The target was the ligand binding domain-containing protein of the AsnC/Lrp transcription regulator family from Chloroflexota, with this sequence: MKAYVLVVANPGATKAVYAALSEVKGVTACHEVMGPYDIVAEIDVEDLADVPPILSDHIRTIPGVESTTSLVTFPE

The starting binder was this nanobody, numbered sequentially along its chain: EVQLVESGGGVVQPGGSLRLSCVASRIISSITIMAWYRQTPGNQRDWLATIIGSGGTYYADSVKGRFTVSRDNAKNTVYLQMNSLRPEDTALYYCRDNRYGYWGQGTLVTVSS

Predicted structure:
């Protein structure tokens, strides 16, 4: 199942945060974007319960991350 | 819990160099992300540089070409080599680990004649 994490980075830190997100286990894609967010990260997990630990321990703690917003897809 | 201790600050003349150290309470590995920030009174902390687990380095435009971040895993230490220092580099310098989110006391750098 998939979740999307919308990331706002500190000024000037977007490329560093992008590179760091690409090293997080479970993150399958990252895109730098235009608009109110700087990066969209795609997370592939076996269980929805696996998303909160990834966010709190591995994404929000990346130096340069200002905020995150998570979108979880509806199941089929 | 990770505790980070910054050191190596001091007083230096414009154009001078300093090397800051950040010692982590846990072993730094190839998956650890470390960053340097600085802060002047009354302002937010500014991101300066990041080193990622694979060894890639990234810099804010204000310091690119003058500052270099590096890592010595054997000493559990991350460094910030600061060259061509300017008076506007005067600040309290902090390091931060991606695993736990506490700020240390920082190390003071003063660039003045």
């Amino acid at each position: 199942m998939k979740a999307y994490v919308l990331v706002v980075a500190n000024p000037g830190a977007t490329k560093a945060v992008y590179a760091a997100l690409s090293e997080v286990k479970g993150v399958t894609a990252c895109h730098e974007v235009m608009g109110p967010y700087d990066i969209v990260a795609e997370i592939d997990v076996e269980d929805l319960a696996d998303v909160p630990p990834i966010l709190s321990d591995h994404i929000r703690t990346i130096p340069g991350v200002e905020s995150t917003t998570s979108l979880v897809t509806f199941p089929e | 819990e990770v505790q980070l201790v910054e050191s190596g600050g001091g007083v230096v003349q414009p154009g001078g160099s300093l090397r800051l150290s950040c010692v982590a309470s846990r072993i730094i590995s190839s998956i650890t992300i470390m960053a340097w920030y600085r802060q002047t009174p009354g302002n937010q902390r500014d991101w300066l540089a990041t080193i990622i687990g694979s060894g890639g380095t990234y810099y804010a435009d204000s310091v690119k070409g003058r500052f270099t971040v590096s890592r010595d895993n054997a000493k559990n230490t991350v460094y910030l080599q600061m060259n061509s220092l300017r008076p506007e580099d005067t600040a309290l310098y902090y390091c931060r680990d991606n695993r736990y989110g506490y700020w240390g006391q920082g190390t003071l750098v003063t660039v003045s004649s």

Every structure and binding outcome here was predicted by computation, and nothing was measured.

The first step made two edits in the binder's CDR2, G53->D and Y58->K. The backbone of G53 had hydrogen bonded to target E23, and Y58 had rested on the helix carrying target K15, A16 and A19. Predicted affinity fell sharply, and the variant had no reliable pose. Like charges may have repelled, aspartate near E23 and lysine near K15, though the two effects could not be separated.

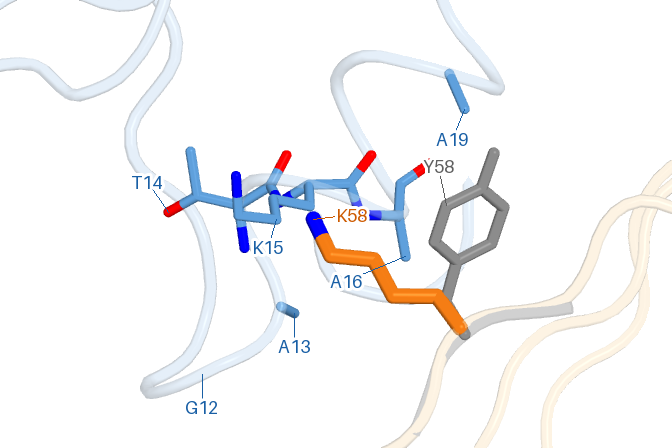
Y58->K is laid onto the earlier pose near target K15, A16 and A19, with the old side chain gray, the new one orange and target residues blue. The close-ups each come from a single predicted structure, whose polar contacts are dashed; the text goes by what most predictions agree on, which may be fewer bonds.

The next step combined T32->G and I33->V in CDR1 with I52->D in CDR2. T32 had no lasting contact, I33 had touched target A20 and P63, and I52 had covered target A19, A20 and E23. This variant was far inferior by the score and could not be placed with confidence. A plausible cause was the aspartate, which would put a negative charge against two alanines and a glutamate.

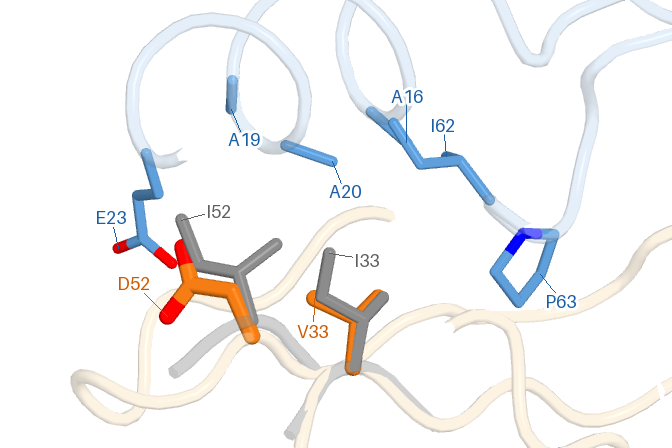
I33->V and I52->D are overlaid on the earlier pose beside target A19, A20, E23 and P63.

Then came G53->T, with G101->Q in CDR3. G53 had only its backbone bond to target E23, and G101 had no regular partner. The modelled interaction got stronger, and this became the running best. T53 kept the backbone bond and added one from its hydroxyl to E23, while Q101 reached target T61. Either new contact could have explained the gain.

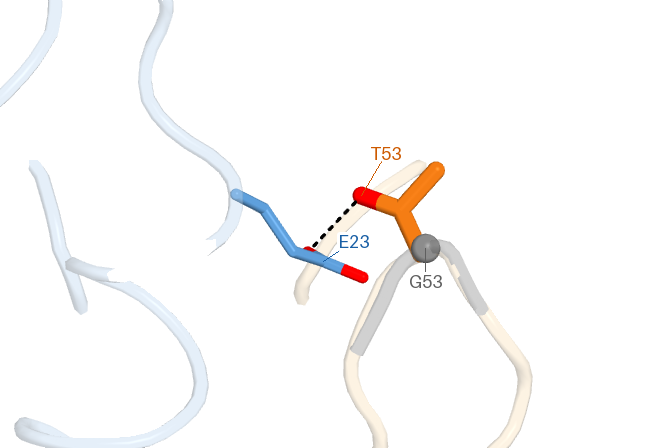
G53->T is shown with target E23.

The following step tried I52->L and Y58->L, at two residues that together had spanned the target helix from K15 to E23. The variant was predicted to bind much more weakly, and no dependable pose emerged. Since leucine is hydrophobic too, side-chain shape probably mattered at one or both positions.

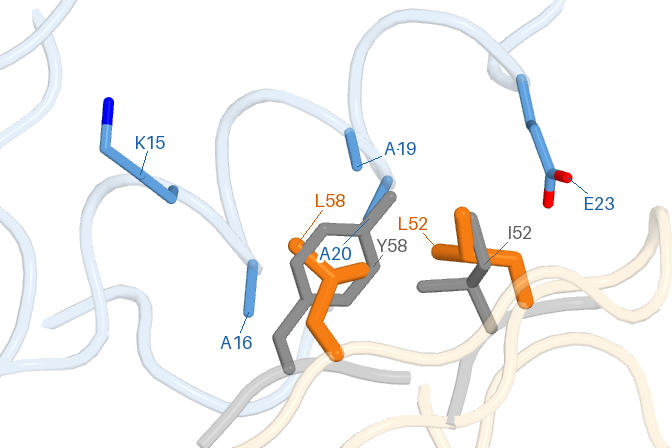
I52->L and Y58->L are shown with target K15, A16, A19, A20 and E23.

T53->R and Q101->D next replaced the threonine bonded to target E23 and the glutamine lying against target T61. Predicted affinity fell. R53 kept only the backbone bond, forming no salt bridge despite its opposite charge, and D101 lost touch with T61. Giving up both recently gained contacts was the likely cost.

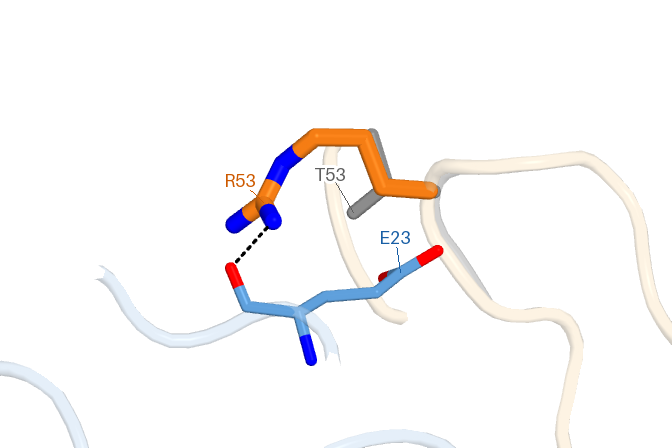
T53->R appears beside target E23.

Another step paired I33->V with N98->D in CDR3. I33 had sat against target A20 and P63, and the backbone of N98 had bonded to target T61. The modelled interaction was essentially unchanged, so neither edit was kept. Valine reached the same two residues, and aspartate preserved a bond that came from the main chain, which probably explained the tolerance.

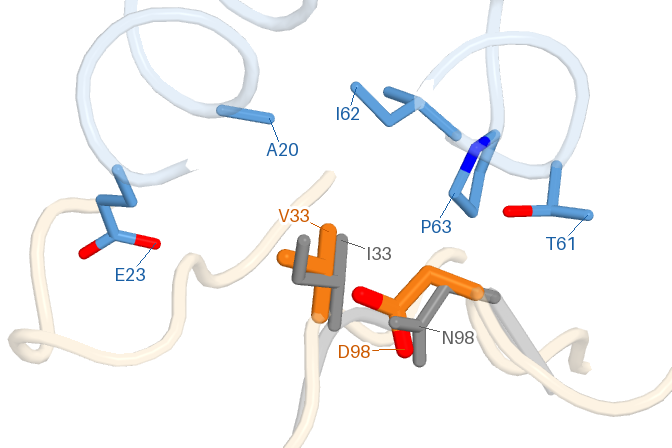
I33->V and N98->D are shown with target A20, T61 and P63.

A35->T in CDR1 was then tried with Y58->H and N98->L. A35 had touched target P63, Y58 had covered target K15, A16 and A19, and N98 had bonded to target T61. By the score, the result was far inferior to the running best. With no trustworthy pose, there were no contacts to explain it, although crowding at P63 or the smaller, more polar ring against the helix might have contributed.

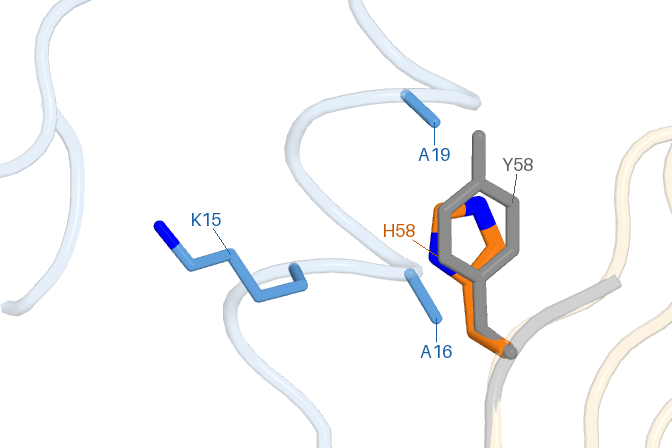
Binder Y58->H is laid onto the earlier pose with target K15, A16 and A19.

I33->V and N98->D returned in the next step, joined by R96->V in CDR3. The first two positions had contacted target A20, P63 and T61, whereas R96 had only grazed P63. Predicted affinity rose, and all three edits entered the running best. V96 settled against P63, V33 and D98 kept the earlier contacts, and binder Q101 gained a hydrogen bond to the backbone of T61. Because the pair alone had been neutral, R96->V made the difference in this background. A compact nonpolar side chain probably suited the proline ring better than a long, charged one.

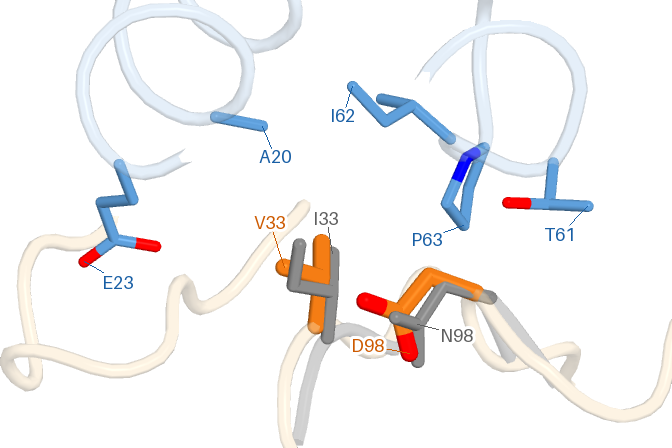
I33->V and N98->D appear among target A20, E23, T61, I62 and P63.

From there, a step made T50->I and Y58->W in CDR2 and D97->F in CDR3. T50 had touched target A16, Y58 had lain over K15, A16 and A19, and D97 had brushed target T61 and P63. The modelled interaction got much weaker, leaving the binder's placement uncertain. All three side chains grew, so the closely fitted surface may have lacked room for them.

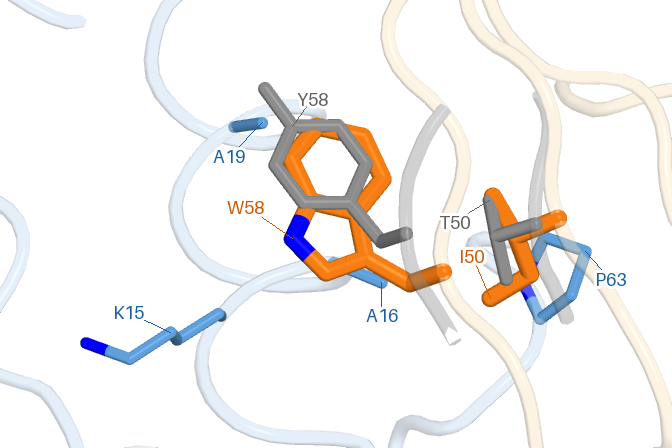
Y58->W and T50->I are shown with target K15, A16, A19 and P63.

Next were S54->D and Y58->L, both in CDR2. S54 had bonded to target E23 through both backbone and side chain, and Y58 had its usual place on the helix. Predicted affinity fell steeply, and no convincing pose was found. Aspartate would replace a hydrogen bond donor with a charge that repels E23, and leucine would remove the flat ring; either could have been responsible.

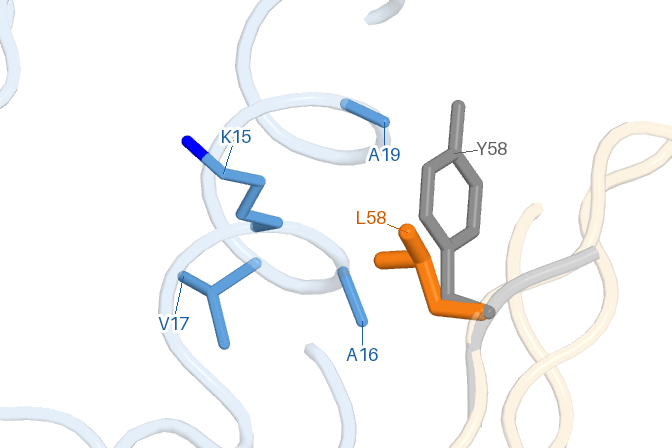
Y58->L is overlaid on the earlier pose near target K15, A16, V17 and A19.

The step after that made M34->S in CDR1 and D97->N. M34 had no persistent contact with the target, and D97 had only skimmed target T61 and P63. This design was predicted to bind more tightly and became the running best. S34 still had no steady partner, N97 remained marginal, and binder D98 lost its backbone bond to T61 while staying against it. The contacts did not explain the gain.

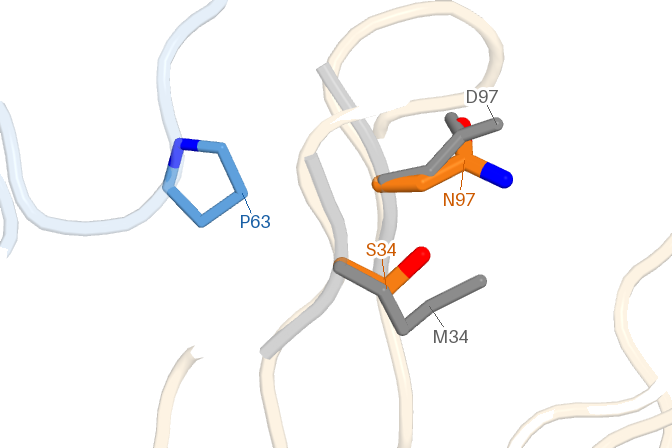
D97->N and M34->S are shown with target P63.

T50->L and S54->D followed, along with R99->I in CDR3. T50 had rested on target A16, S54 had bonded twice to target E23, and R99 had lightly touched target D57 and H58. The variant proved far inferior by the score and lacked a reliable pose. Extra bulk beside A16 and an acid beside E23 were again plausible causes, but neither was tested alone.

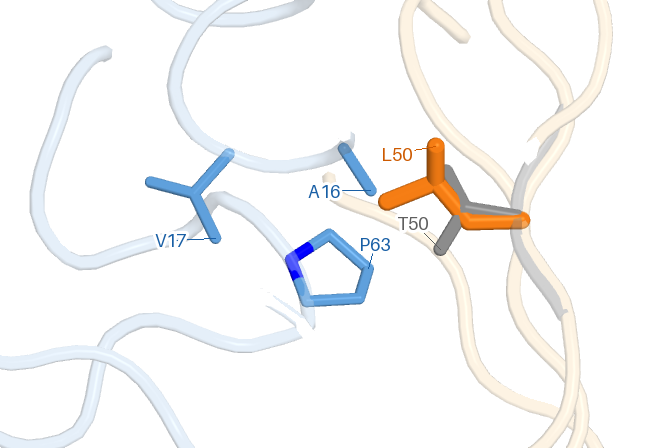
T50->L is laid onto the earlier pose with target A16, V17 and P63.

V33->M and D98->G then changed the valine touching target A20 and P63 and the aspartate resting on target T61. The modelled interaction got weaker. M33 additionally reached target I62 and G98 made a backbone bond to T61, but binder T53 lost its side-chain bond to target E23. The longer methionine may have nudged the neighbouring CDR2, offsetting the added contacts.

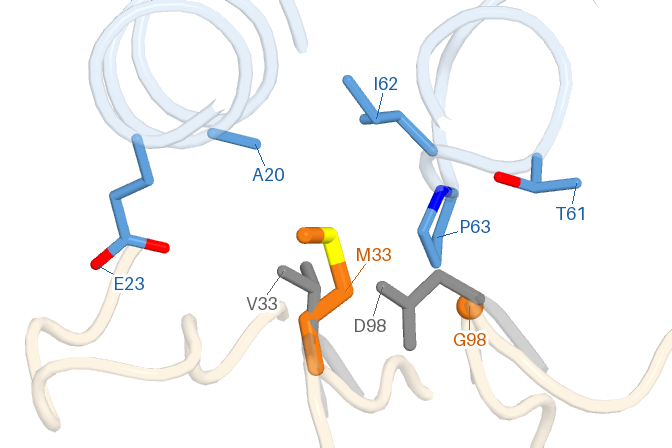
V33->M and D98->G appear with target A20, E23, T61, I62 and P63.

Back in CDR2, T53->D and Y58->S replaced a hydrogen bond partner of target E23 and the ring over target K15, A16 and A19. There was a large fall in predicted affinity, with no well-defined pose. Serine was probably too small to cover the helix, and aspartate may have been repelled by E23.

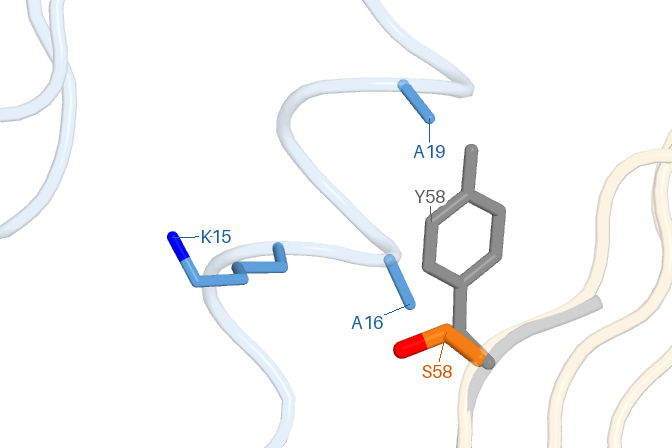
Y58->S is overlaid on the earlier pose beside target K15, A16 and A19.

The next step combined V33->L, Y58->F and V96->L. Both valines had touched target P63, V33 had also met A20, and Y58 had lain along the helix. The design was inferior by the score. F58 retained the tyrosine's contacts and L33 added target I62, but L96 made only glancing contact with P63, and binder T53 again lost its side-chain bond to E23. That loss had now accompanied two longer replacements for V33, suggesting a crowded fit, although a cost from removing the tyrosine hydroxyl could not be excluded.

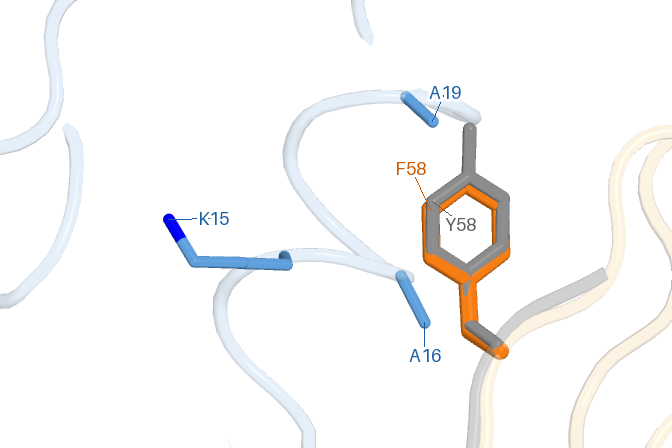
Y58->F is shown with target K15, A16 and A19.

T53->G and D98->N restored two starting residues. T53 had bonded to target E23 through backbone and hydroxyl, and D98 had leaned on target T61. Predicted affinity held about level, and the running best stayed as it was. G53 kept only the backbone bond, while N98 both touched T61 and bonded to it through its backbone. Either a loss and a gain cancelled, or neither bond mattered much here.

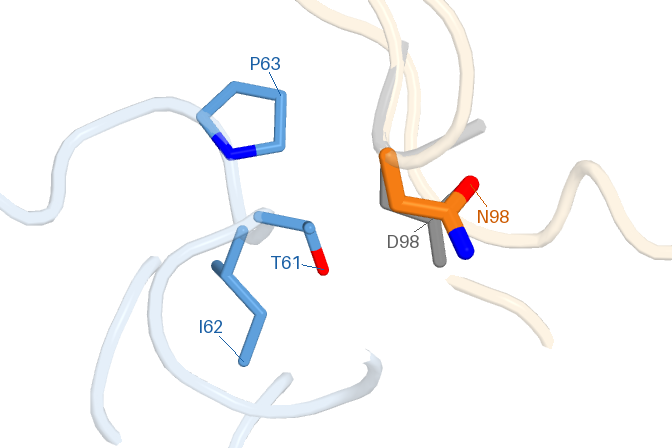
D98->N appears with target T61, I62 and P63.

Y58->L was then paired with D98->V, at residues that had contacted the target's K15 to A19 stretch and T61, respectively. The binder was predicted to bind far more weakly and could not be positioned reliably. Every variant with leucine at binder position 58 had fared this way, whatever accompanied it, which cast suspicion on losing the ring without isolating it.

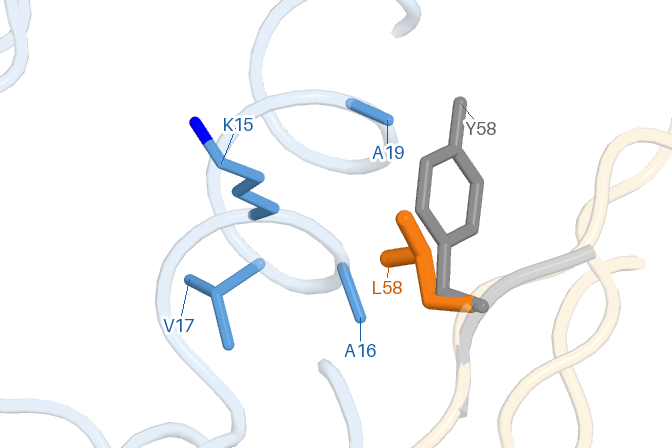
Y58->L is laid onto the earlier pose with target K15, A16, V17 and A19.

A further step made I52->A and Y58->W. I52 had covered target A19, A20 and E23, next to Y58 on K15, A16 and A19. The modelled interaction became much weaker. W58 kept the tyrosine's contacts, but A52 had no stable contact, binder V33 lost A20, and binder T53 lost both bonds to E23. The losses clustered around position 52, suggesting that isoleucine both covered the helix and supported its neighbours, though tryptophan may have shared the blame.

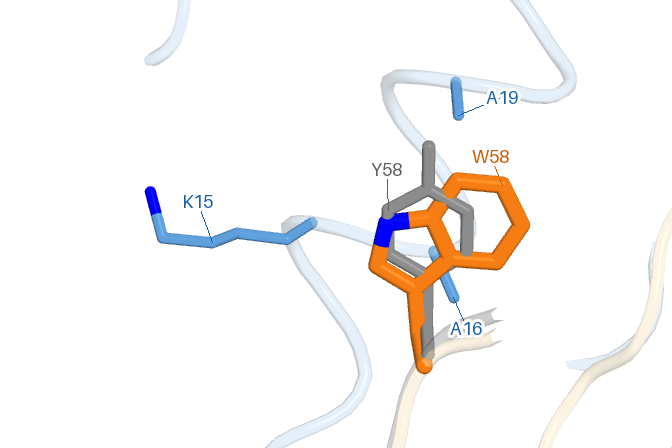
Y58->W is shown beside target K15, A16 and A19.

The best design overall carried I33->V, M34->S, G53->T, R96->V, D97->N, N98->D and G101->Q. It was far superior to the start by the score, and its interface was predicted with confidence. Its sequence was: EVQLVESGGGVVQPGGSLRLSCVASRIISSITVSAWYRQTPGNQRDWLATIITSGGTYYADSVKGRFTVSRDNAKNTVYLQMNSLRPEDTALYYCVNDRYQYWGQGTLVTVSS

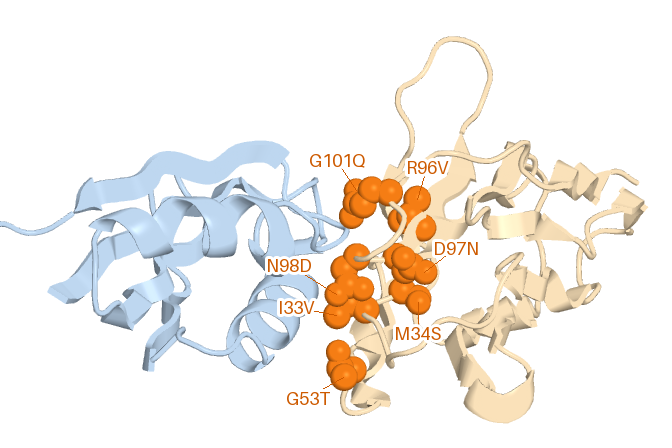
The whole final complex is shown with the target pale blue, the binder pale orange and the side chains that differ from the start as orange spheres.

Taken together, the predictions favored closely fitted nonpolar cover for the target's alanine-rich helix, supplied by binder I52 and Y58 alongside T50. Every variant that changed one of these was inferior, though always with more than one edit present. At target E23, they favored the backbone bonds and small hydroxyl side chains of binder T53 and S54, with glycine tolerated at 53. Two framework residues were never edited but also carried the final interface: W47 lay on target G12, A13 and A16, and Y37 bonded to target N10 and the backbone of G64.

Around target P63, the predictions favored the small nonpolar side chains of binder V33, A35 and V96, with the clearest evidence for valine over arginine at 96. At target T61, binder Q101 supplied a hydrogen bond, and position 98 accepted aspartate or asparagine. Binder S34 and N97 were favored as a pair, for no evident reason. The features to avoid, judging from combined edits, were acids at binder positions 52 to 54, a shrunken side chain at 52, a nonaromatic or more polar residue at 58, and extra bulk facing target A16 or P63.